Mutations in a minibinder against a Kordia DUF1508 protein

The target was a DUF1508 domain-containing protein from Kordia sp. SMS9.

Target sequence: MDEFRFRLLDTSGTVILSSSKHYVSEALAFAALQNAVHHYLHTTNGIDIKESSNGKWYFNVVDGQHNIVARRIEYFETQVLCQAEIDRVRTILETN

Starting binder: MSRAEELFEILKEEIREVFKGKSEGYGFILDPDIFHAFELAAKIENKEEALELIREELEKIKKQ

Predicted starting complex, target first:
Amino acid sequence: MDEFRFRLLDTSGTVILSSSKHYVSEALAFAALQNAVHHYLHTTNGIDIKESSNGKWYFNVVDGQHNIVARRIEYFETQVLCQAEIDRVRTILETN
Amino acid sequence: MSRAEELFEILKEEIREVFKGKSEGYGFILDPDIFHAFELAAKIENKEEALELIREELEKIKKQ
């Protein structure tokens, strides 16, 4: 039974990234978060910006086969606002 | 299991305690400071030093 998820909160309590699926263990969910951040978040092709049927904008973090590895569960009114949030999340999770 | 996964397995109950007021359902919550602590700790050869680095960040969150 796959029941475990991850959520990453910024200091204001906003969920900035969450798991796309449930995992059989917390360790696997943690590994999924690391994979999303390490391998895809900071890459040109690792962000999939999409427009919903309601005309709002959102993004997913995707792998090289276009599987969703992390998601932002929030809709933005414009593509510009969505891109601004992507930039903010990348800055918050910048690796040194 | 990666180094960071190993450290997470050791600390997962401590992490859950720090964030328990913010947790809903099954799963875990982190913030970027703890996530970055795992990134740095994974590069530390000595396991006890690595764990202490993460625990110091958890303590900061407990104090707000």
């Amino acid at each position: 039974m796959d029941e475990f998820r991850f959520r990453l909160l910024d200091t204001s309590g906003t969920v900035i990234l969450s798991s796309s699926k449930h995992y059989v263990s917390e360790a696997l969910a943690f590994a999924a978060l690391q994979n999303a951040v390490h391998h895809y978040l900071h890459t040109t092709n690792g962000i999939d910006i999409k427009e919903s049927s309601n005309g709002k904008w959102y993004f997913n973090v995707v792998d090289g086969q276009h599987n969703i590895v992390a998601r932002r569960i929030e809709y933005f009114e414009t593509q510009v606002l969505c891109q601004a949030e992507i930039d903010r999340v990348r800055t918050i999770l910048e690796t040194n | 299991m990666s180094r960071a996964e190993e450290l997470f397995e050791i600390l997962k109950e401590e992490i859950r305690e720090v964030f328990k007021g913010k947790s809903e359902g099954y799963g875990f919550i982190l913030d970027p400071d703890i996530f970055h602590a795992f990134e740095l700790a994974a590069k530390i050869e000595n396991k006890e030093e690595a764990l202490e680095l993460i625990r110091e960040e958890l303590e900061k969150i407990k104090k707000q």

All structures and binding changes described here were computed, and none was measured experimentally.

Trial 1 made the mutation P32->V in binder helix 2, where the proline lay against target I92. Predicted affinity increased greatly, and the variant became the current lead. The valine kept I92, reached target L8 and D10, and formed a backbone hydrogen bond with target L9, which binder D31 now touched too. Proline has no amide hydrogen to donate, so replacing it probably let the pairing between binder and target strands run further.

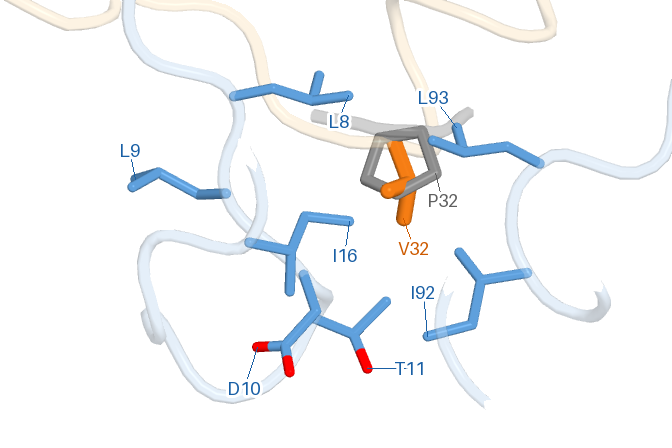
P32->V, with the old side chain in gray, the new one in orange, and target residues including L8, L9, D10 and I92 in blue. Dashes in these pictures mark polar contacts in a single prediction; a bond that most other predictions lack is treated as absent in the text.

Trial 2 was R16->H/D31->F. In binder helix 1, R16 made a salt bridge with target E26, while D31, on the binder strand, touched target L9. The pair was strongly disfavored by the calculation. Histidine hydrogen-bonded to E26, and phenylalanine stayed on L9. Losing the charge pair may have been costly, though the bulky ring could also have contributed.

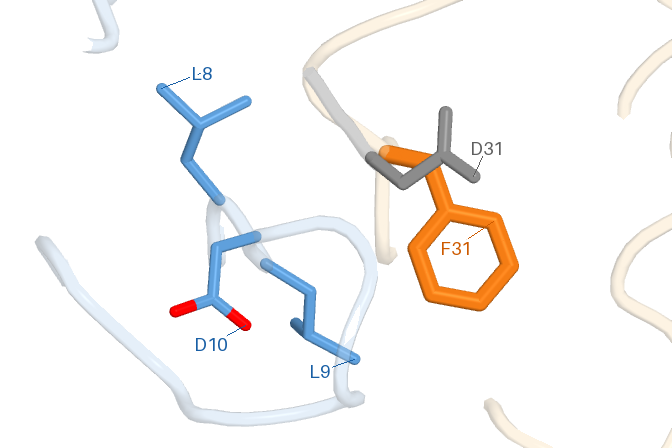
D31->F beside target L8, L9 and D10.

In trial 3, F8->M/D31->L replaced the helix 1 ring that rested on target E26, A27 and F30, together with the aspartate next to target L9. Predicted binding was much reduced. Both new side chains kept those partners, although binder V32 lost target D10. Flexible methionine may have covered the target helix less well than a flat ring, but neither mutation was tested alone.

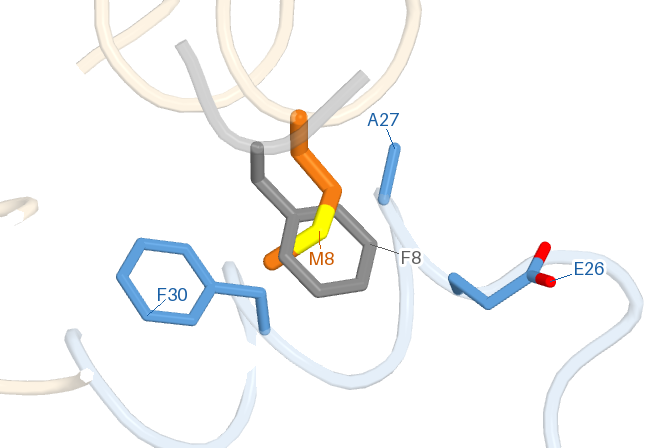
F8->M with target E26, A27 and F30.

Trial 4, F8->Y, added only a hydroxyl to that same ring on target E26, A27 and F30. The variant was predicted to bind worse than the current lead. Tyrosine gained a hydrogen bond to E26 and stayed on F30, but left A27. In this setting, the new bond perhaps did not repay the cost of taking polar groups out of water.

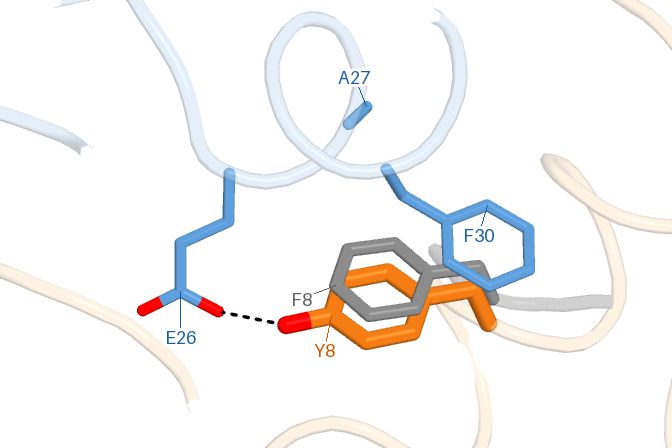
F8->Y with target E26, A27 and F30.

Trial 5 combined A4->G/V32->L. Binder A4, in helix 1, touched target F30, and V32 sat among target L8, D10 and I92. Predicted affinity decreased sharply. Leucine additionally reached target I16, but glycine only grazed the target, binder F35 lost target L93, and binder E39 lost its hydrogen bonds to target Q34 and H38. The longer side chain may have displaced helix 2, or glycine may have loosened helix 1.

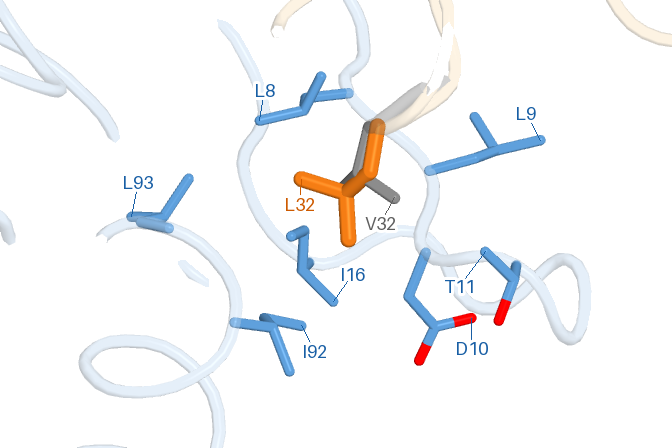
V32->L among target L8, D10, I16 and I92.

Trial 6, F8->Y/Y26->F, changed the ring on target E26, A27 and F30 along with a loop tyrosine that leaned on target R7. The combination was predicted to be highly deleterious. Binder Y8 again hydrogen-bonded to target E26, while binder F26 merely brushed target E3 and R5. Because F8->Y alone had cost less, the loop mutation probably added to the penalty, perhaps by giving up R7.

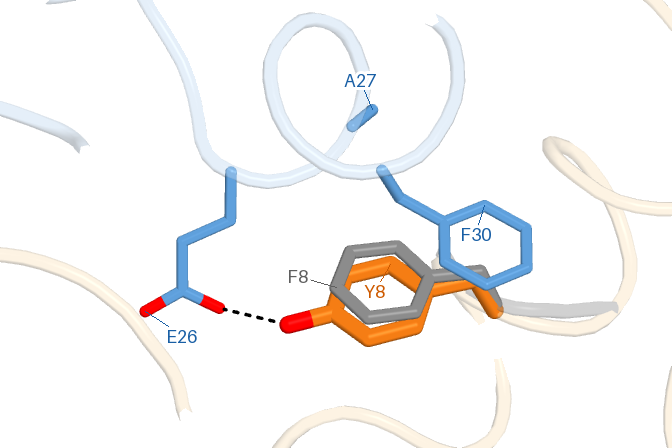
F8->Y facing target E26, A27 and F30.

Trial 7 tested I29->E/H36->Y. The strand isoleucine touched target L9, and the helix 2 histidine lay on target L93 and hydrogen-bonded to the backbone of target I92. Predicted binding was essentially unchanged, so the current lead stayed. Glutamate added a salt bridge to target R7, and tyrosine bonded to the backbone of target N96 instead. Losses elsewhere, including the bond from binder E39 to target H38, may have offset the gains.

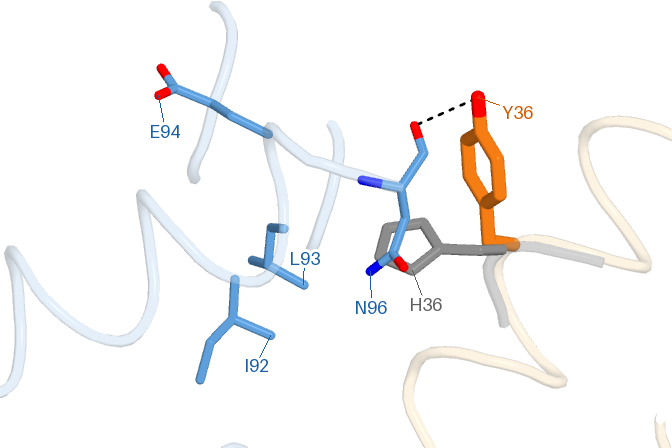
H36->Y near target I92, L93 and N96.

In trial 8, L30->W enlarged a strand residue whose backbone paired with target R7 and L9 and whose side chain met target F30. The calculation strongly disfavored it. Tryptophan kept the pairing and touched target F6, L8, F30 and L33, while binder D31 came off L9. The added contacts likely reflected crowding, with the indole too large for this space.

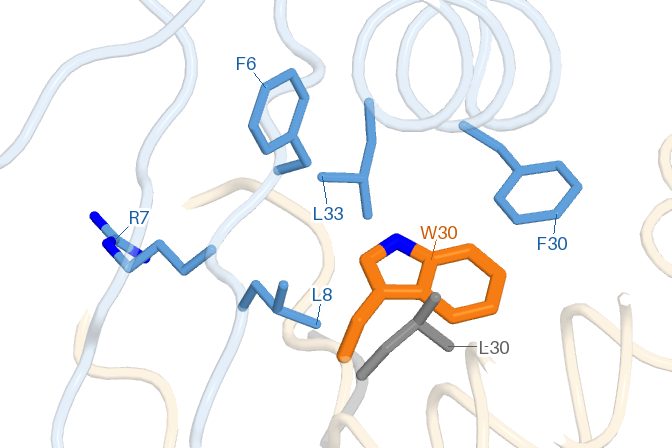
L30->W among target F6, L8, F30 and L33.

Trial 9 was E5->D/K43->L. Binder E5, in helix 1, rested on target A31, whereas K43, in helix 2, had no consistent target partner. This variant was predicted to bind far worse. It could not be placed reliably on the target, so contacts offered no explanation. Aspartate is a poorer helix former than glutamate, which is one possible cause.

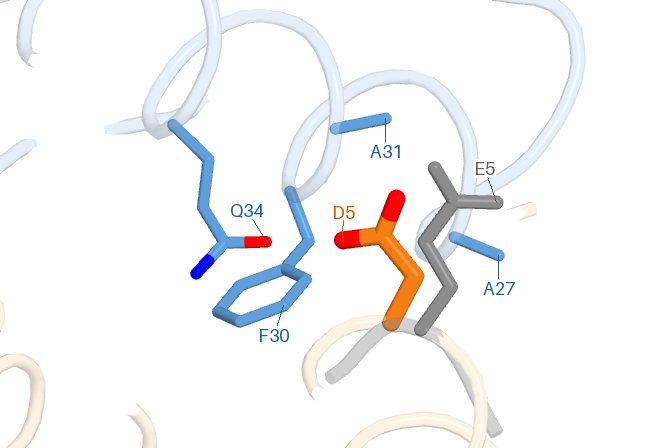
E5->D, superimposed on the earlier design's pose, near target A27, F30, A31 and Q34.

Trial 10 made V32->W, at the valine lodged against target L8, D10 and I92. A large decrease in predicted affinity followed. The backbone bond to target L9 survived, but the indole lay toward target V37, I92 and L93. Binder F35 and H36 both lost L93, and H36 also lost its bond to I92. Tryptophan apparently took space that its helix 2 neighbors had been using.

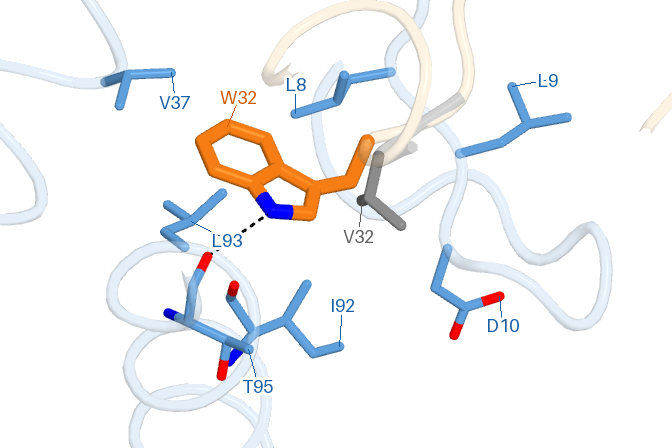
V32->W with target L9, V37, I92, L93 and T95.

Trial 11, I29->A/H36->N, shortened the side chain on target L9 and the one on target I92 and L93. The pair was predicted to be neutral and was not kept. Alanine only skimmed target R7, while asparagine preserved the hydrogen bond to I92, and binder V32 picked up L93. Together with trial 7, this suggested that both positions were fairly tolerant.

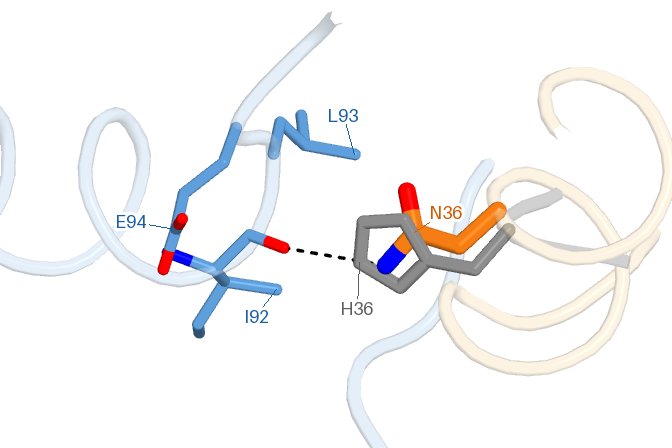
H36->N beside target I92, L93 and E94.

In trial 12, F38->A removed a helix 2 ring that lay against target F30. Predicted binding was severely reduced, and the binder had no dependable position on the target. The phenylalanine probably helped bury F30, and it may also have supported the binder's own core.

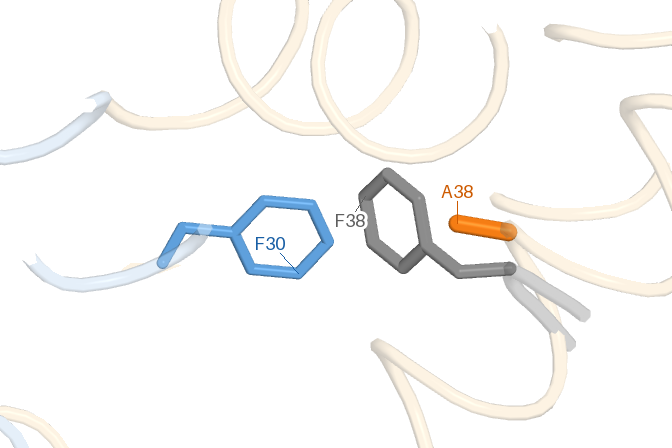
F38->A, overlaid on the earlier design's pose, with target F30.

Trial 13 brought A4->I/D31->M to residues touching target F30 and L9, respectively. The calculation neither favored nor disfavored the pair, and the current lead was retained. Isoleucine extended its reach to target Q34, and methionine shifted to target T11. Aspartate was thus not indispensable at binder position 31, although opposing effects could have cancelled.

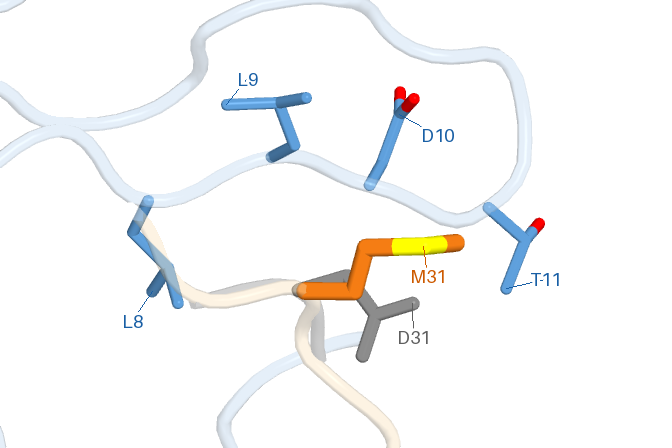
D31->M near target L9, D10 and T11.

Trial 14 was E9->L/L30->D. Binder E9, in helix 1, touched target A27, and binder L30 met target F30 while pairing with the target strand. The mutations were predicted to be very deleterious, and no trustworthy complex emerged. Burying a carboxylate beside F30 seemed the likeliest cause, but its effect was not separated from that of E9->L.

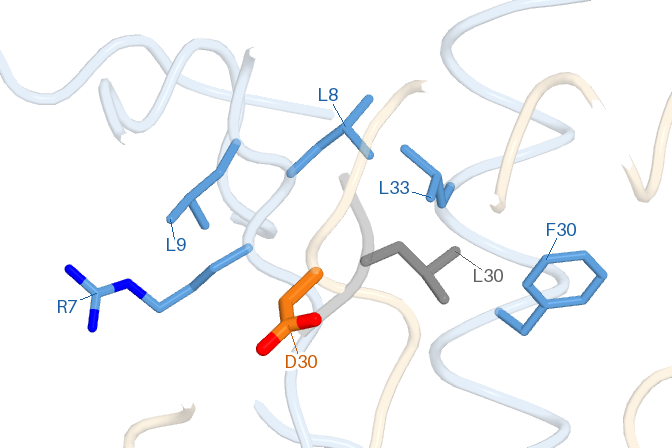
L30->D with target R7, L8, L9, F30 and L33.

Trial 15, Y26->K/L30->V, replaced the loop tyrosine on target R7 and the strand leucine on target F30. Predicted binding improved, and both mutations joined V32 in the current lead. Lysine lay along target E3 and F4, and valine kept the backbone pairing without touching F30. Elsewhere, binder K12 gained a salt bridge to target E26 and the backbone of binder E24 bonded to R7, though binder E39 lost its bond to target Q34. A positive charge near acidic E3 and valine's preference for strands were both plausible contributors.

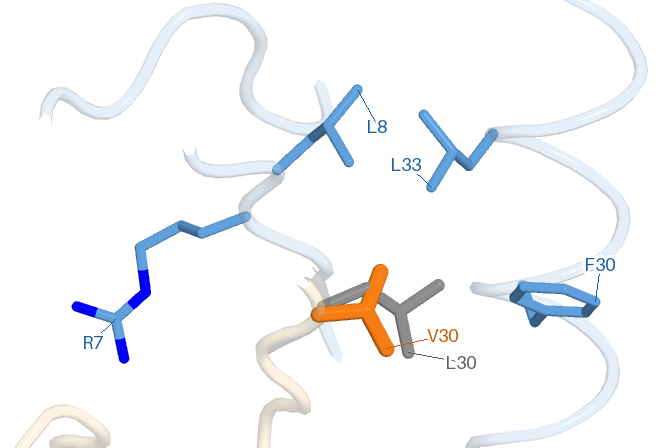
L30->V with target R7, L8, F30 and L33.

Trial 16 introduced F8->Y/F28->V. Binder F8 touched target E26, A27 and F30, while F28, on the strand, paired with target R5 and R7 and contacted target F6, E26, A29 and F30. The variant was predicted to bind better and became the current lead. Valine retained all of F28's partners, and tyrosine hydrogen-bonded to E26, which lost its salt bridge to binder K12. Binder E39 regained target Q34. Since F8->Y had been disfavored earlier, a smaller neighbor at position 28 may have made room for the hydroxyl. However, F28->V was never tried alone, and the lead had also changed in between.

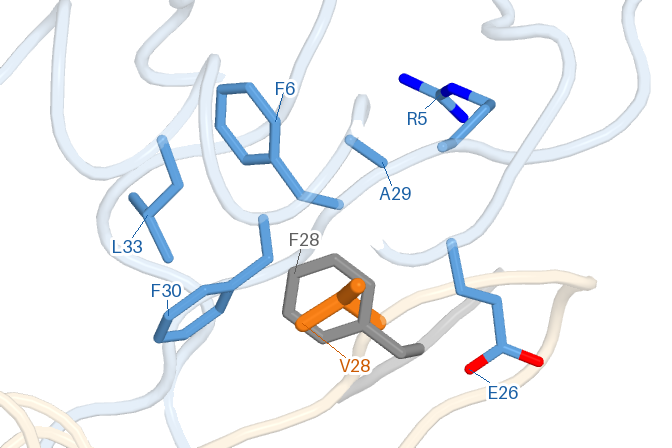
F28->V among target F6, E26, A29 and F30.

Trial 17 made E13->D at a helix 1 position with no lasting target contact. Predicted affinity stayed about the same, and the mutation was not adopted. Aspartate found no regular partner either, as expected for a conservative change away from the interface.

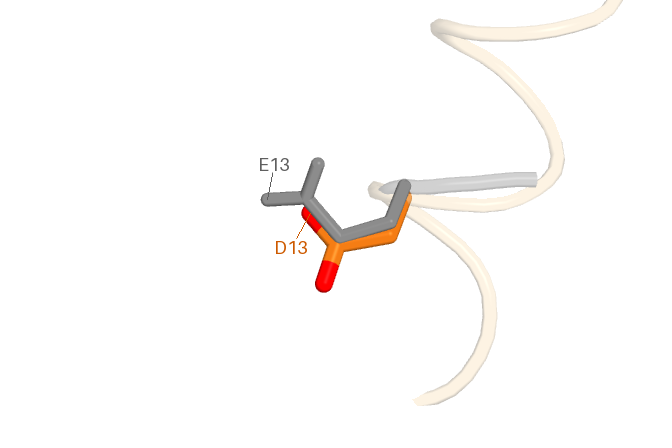
E13->D, with no target residue near enough to draw.

In trial 18, V28->I lengthened the strand valine that met target F6, E26, A29 and F30. Predicted binding was reduced. Isoleucine kept the backbone pairing but lost A29. Size alone was an unlikely explanation, because phenylalanine had fitted in earlier leads. Isoleucine's shape may have suited the site less well with binder Y8 present.

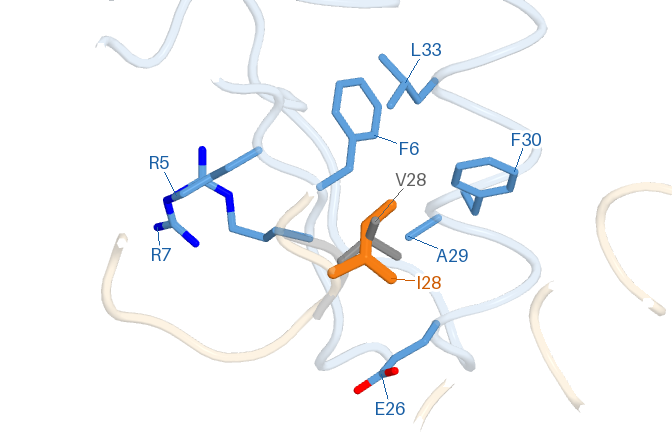
V28->I among target F6, E26, A29 and F30.

Trial 19, K22->Y/E24->G, altered the binder loop, where K22 lightly touched target L9 and the backbone of E24 bonded to target R7. The pair was predicted to be neutral and was not carried forward. Tyrosine settled against L9, and glycine kept the bond, which needed no side chain. A more flexible loop may have cancelled any benefit from the packing.

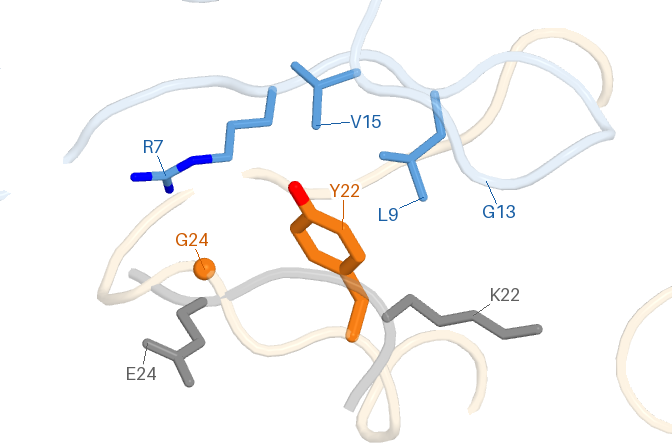
K22->Y/E24->G near target R7, L9, G13 and V15.

The best design was the lead from trial 16, carrying F8->Y/Y26->K/F28->V/L30->V/P32->V. It was predicted to bind far better than the starting binder, and its interface was modelled with confidence.

Final binder: MSRAEELYEILKEEIREVFKGKSEGKGVIVDVDIFHAFELAAKIENKEEALELIREELEKIKKQ

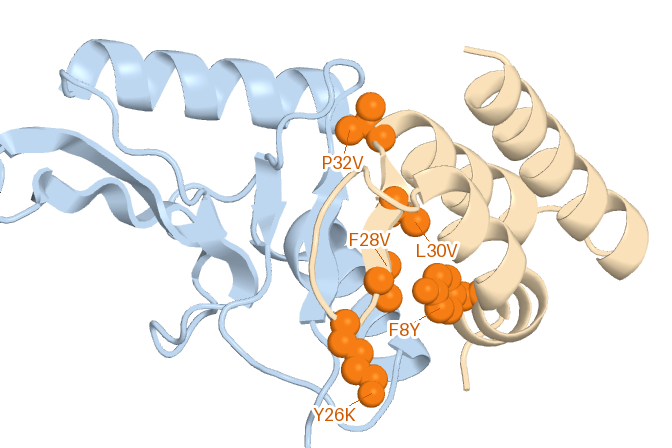
The final complex, with the target in pale blue, the binder in pale orange, and side chains that differ from the start as orange spheres.

Overall, the predictions favored a binder whose backbone paired with target R5, R7 and L9, with compact valines at binder positions 28, 30 and 32. The clearest gain came at position 32, where valine supplied a free backbone amide and fitted against target L8 and I92. Around target F30, they favored aromatic rings at binder positions 8 and 38, with tyrosine at 8 favored only in the design that also carried V28. Binder F35 covered target L33, V37 and L93, though it was never varied. Polar contacts completed the modelled interface: binder R16 and Y8 with target E26, binder K26 with target E3, binder H36 with the backbone of target I92, and binder E39 with target Q34 and H38.

Binder positions 13, 22, 24, 29 and 36 tolerated the mutations tried. The calculations argued against proline at 32, tryptophan at 30 or 32, isoleucine for valine at 28, and removal of the F38 ring. Less certainly, because the evidence came from paired mutations, they also disfavored leucine at 32, a negative charge at 30, and loss of the R16 salt bridge.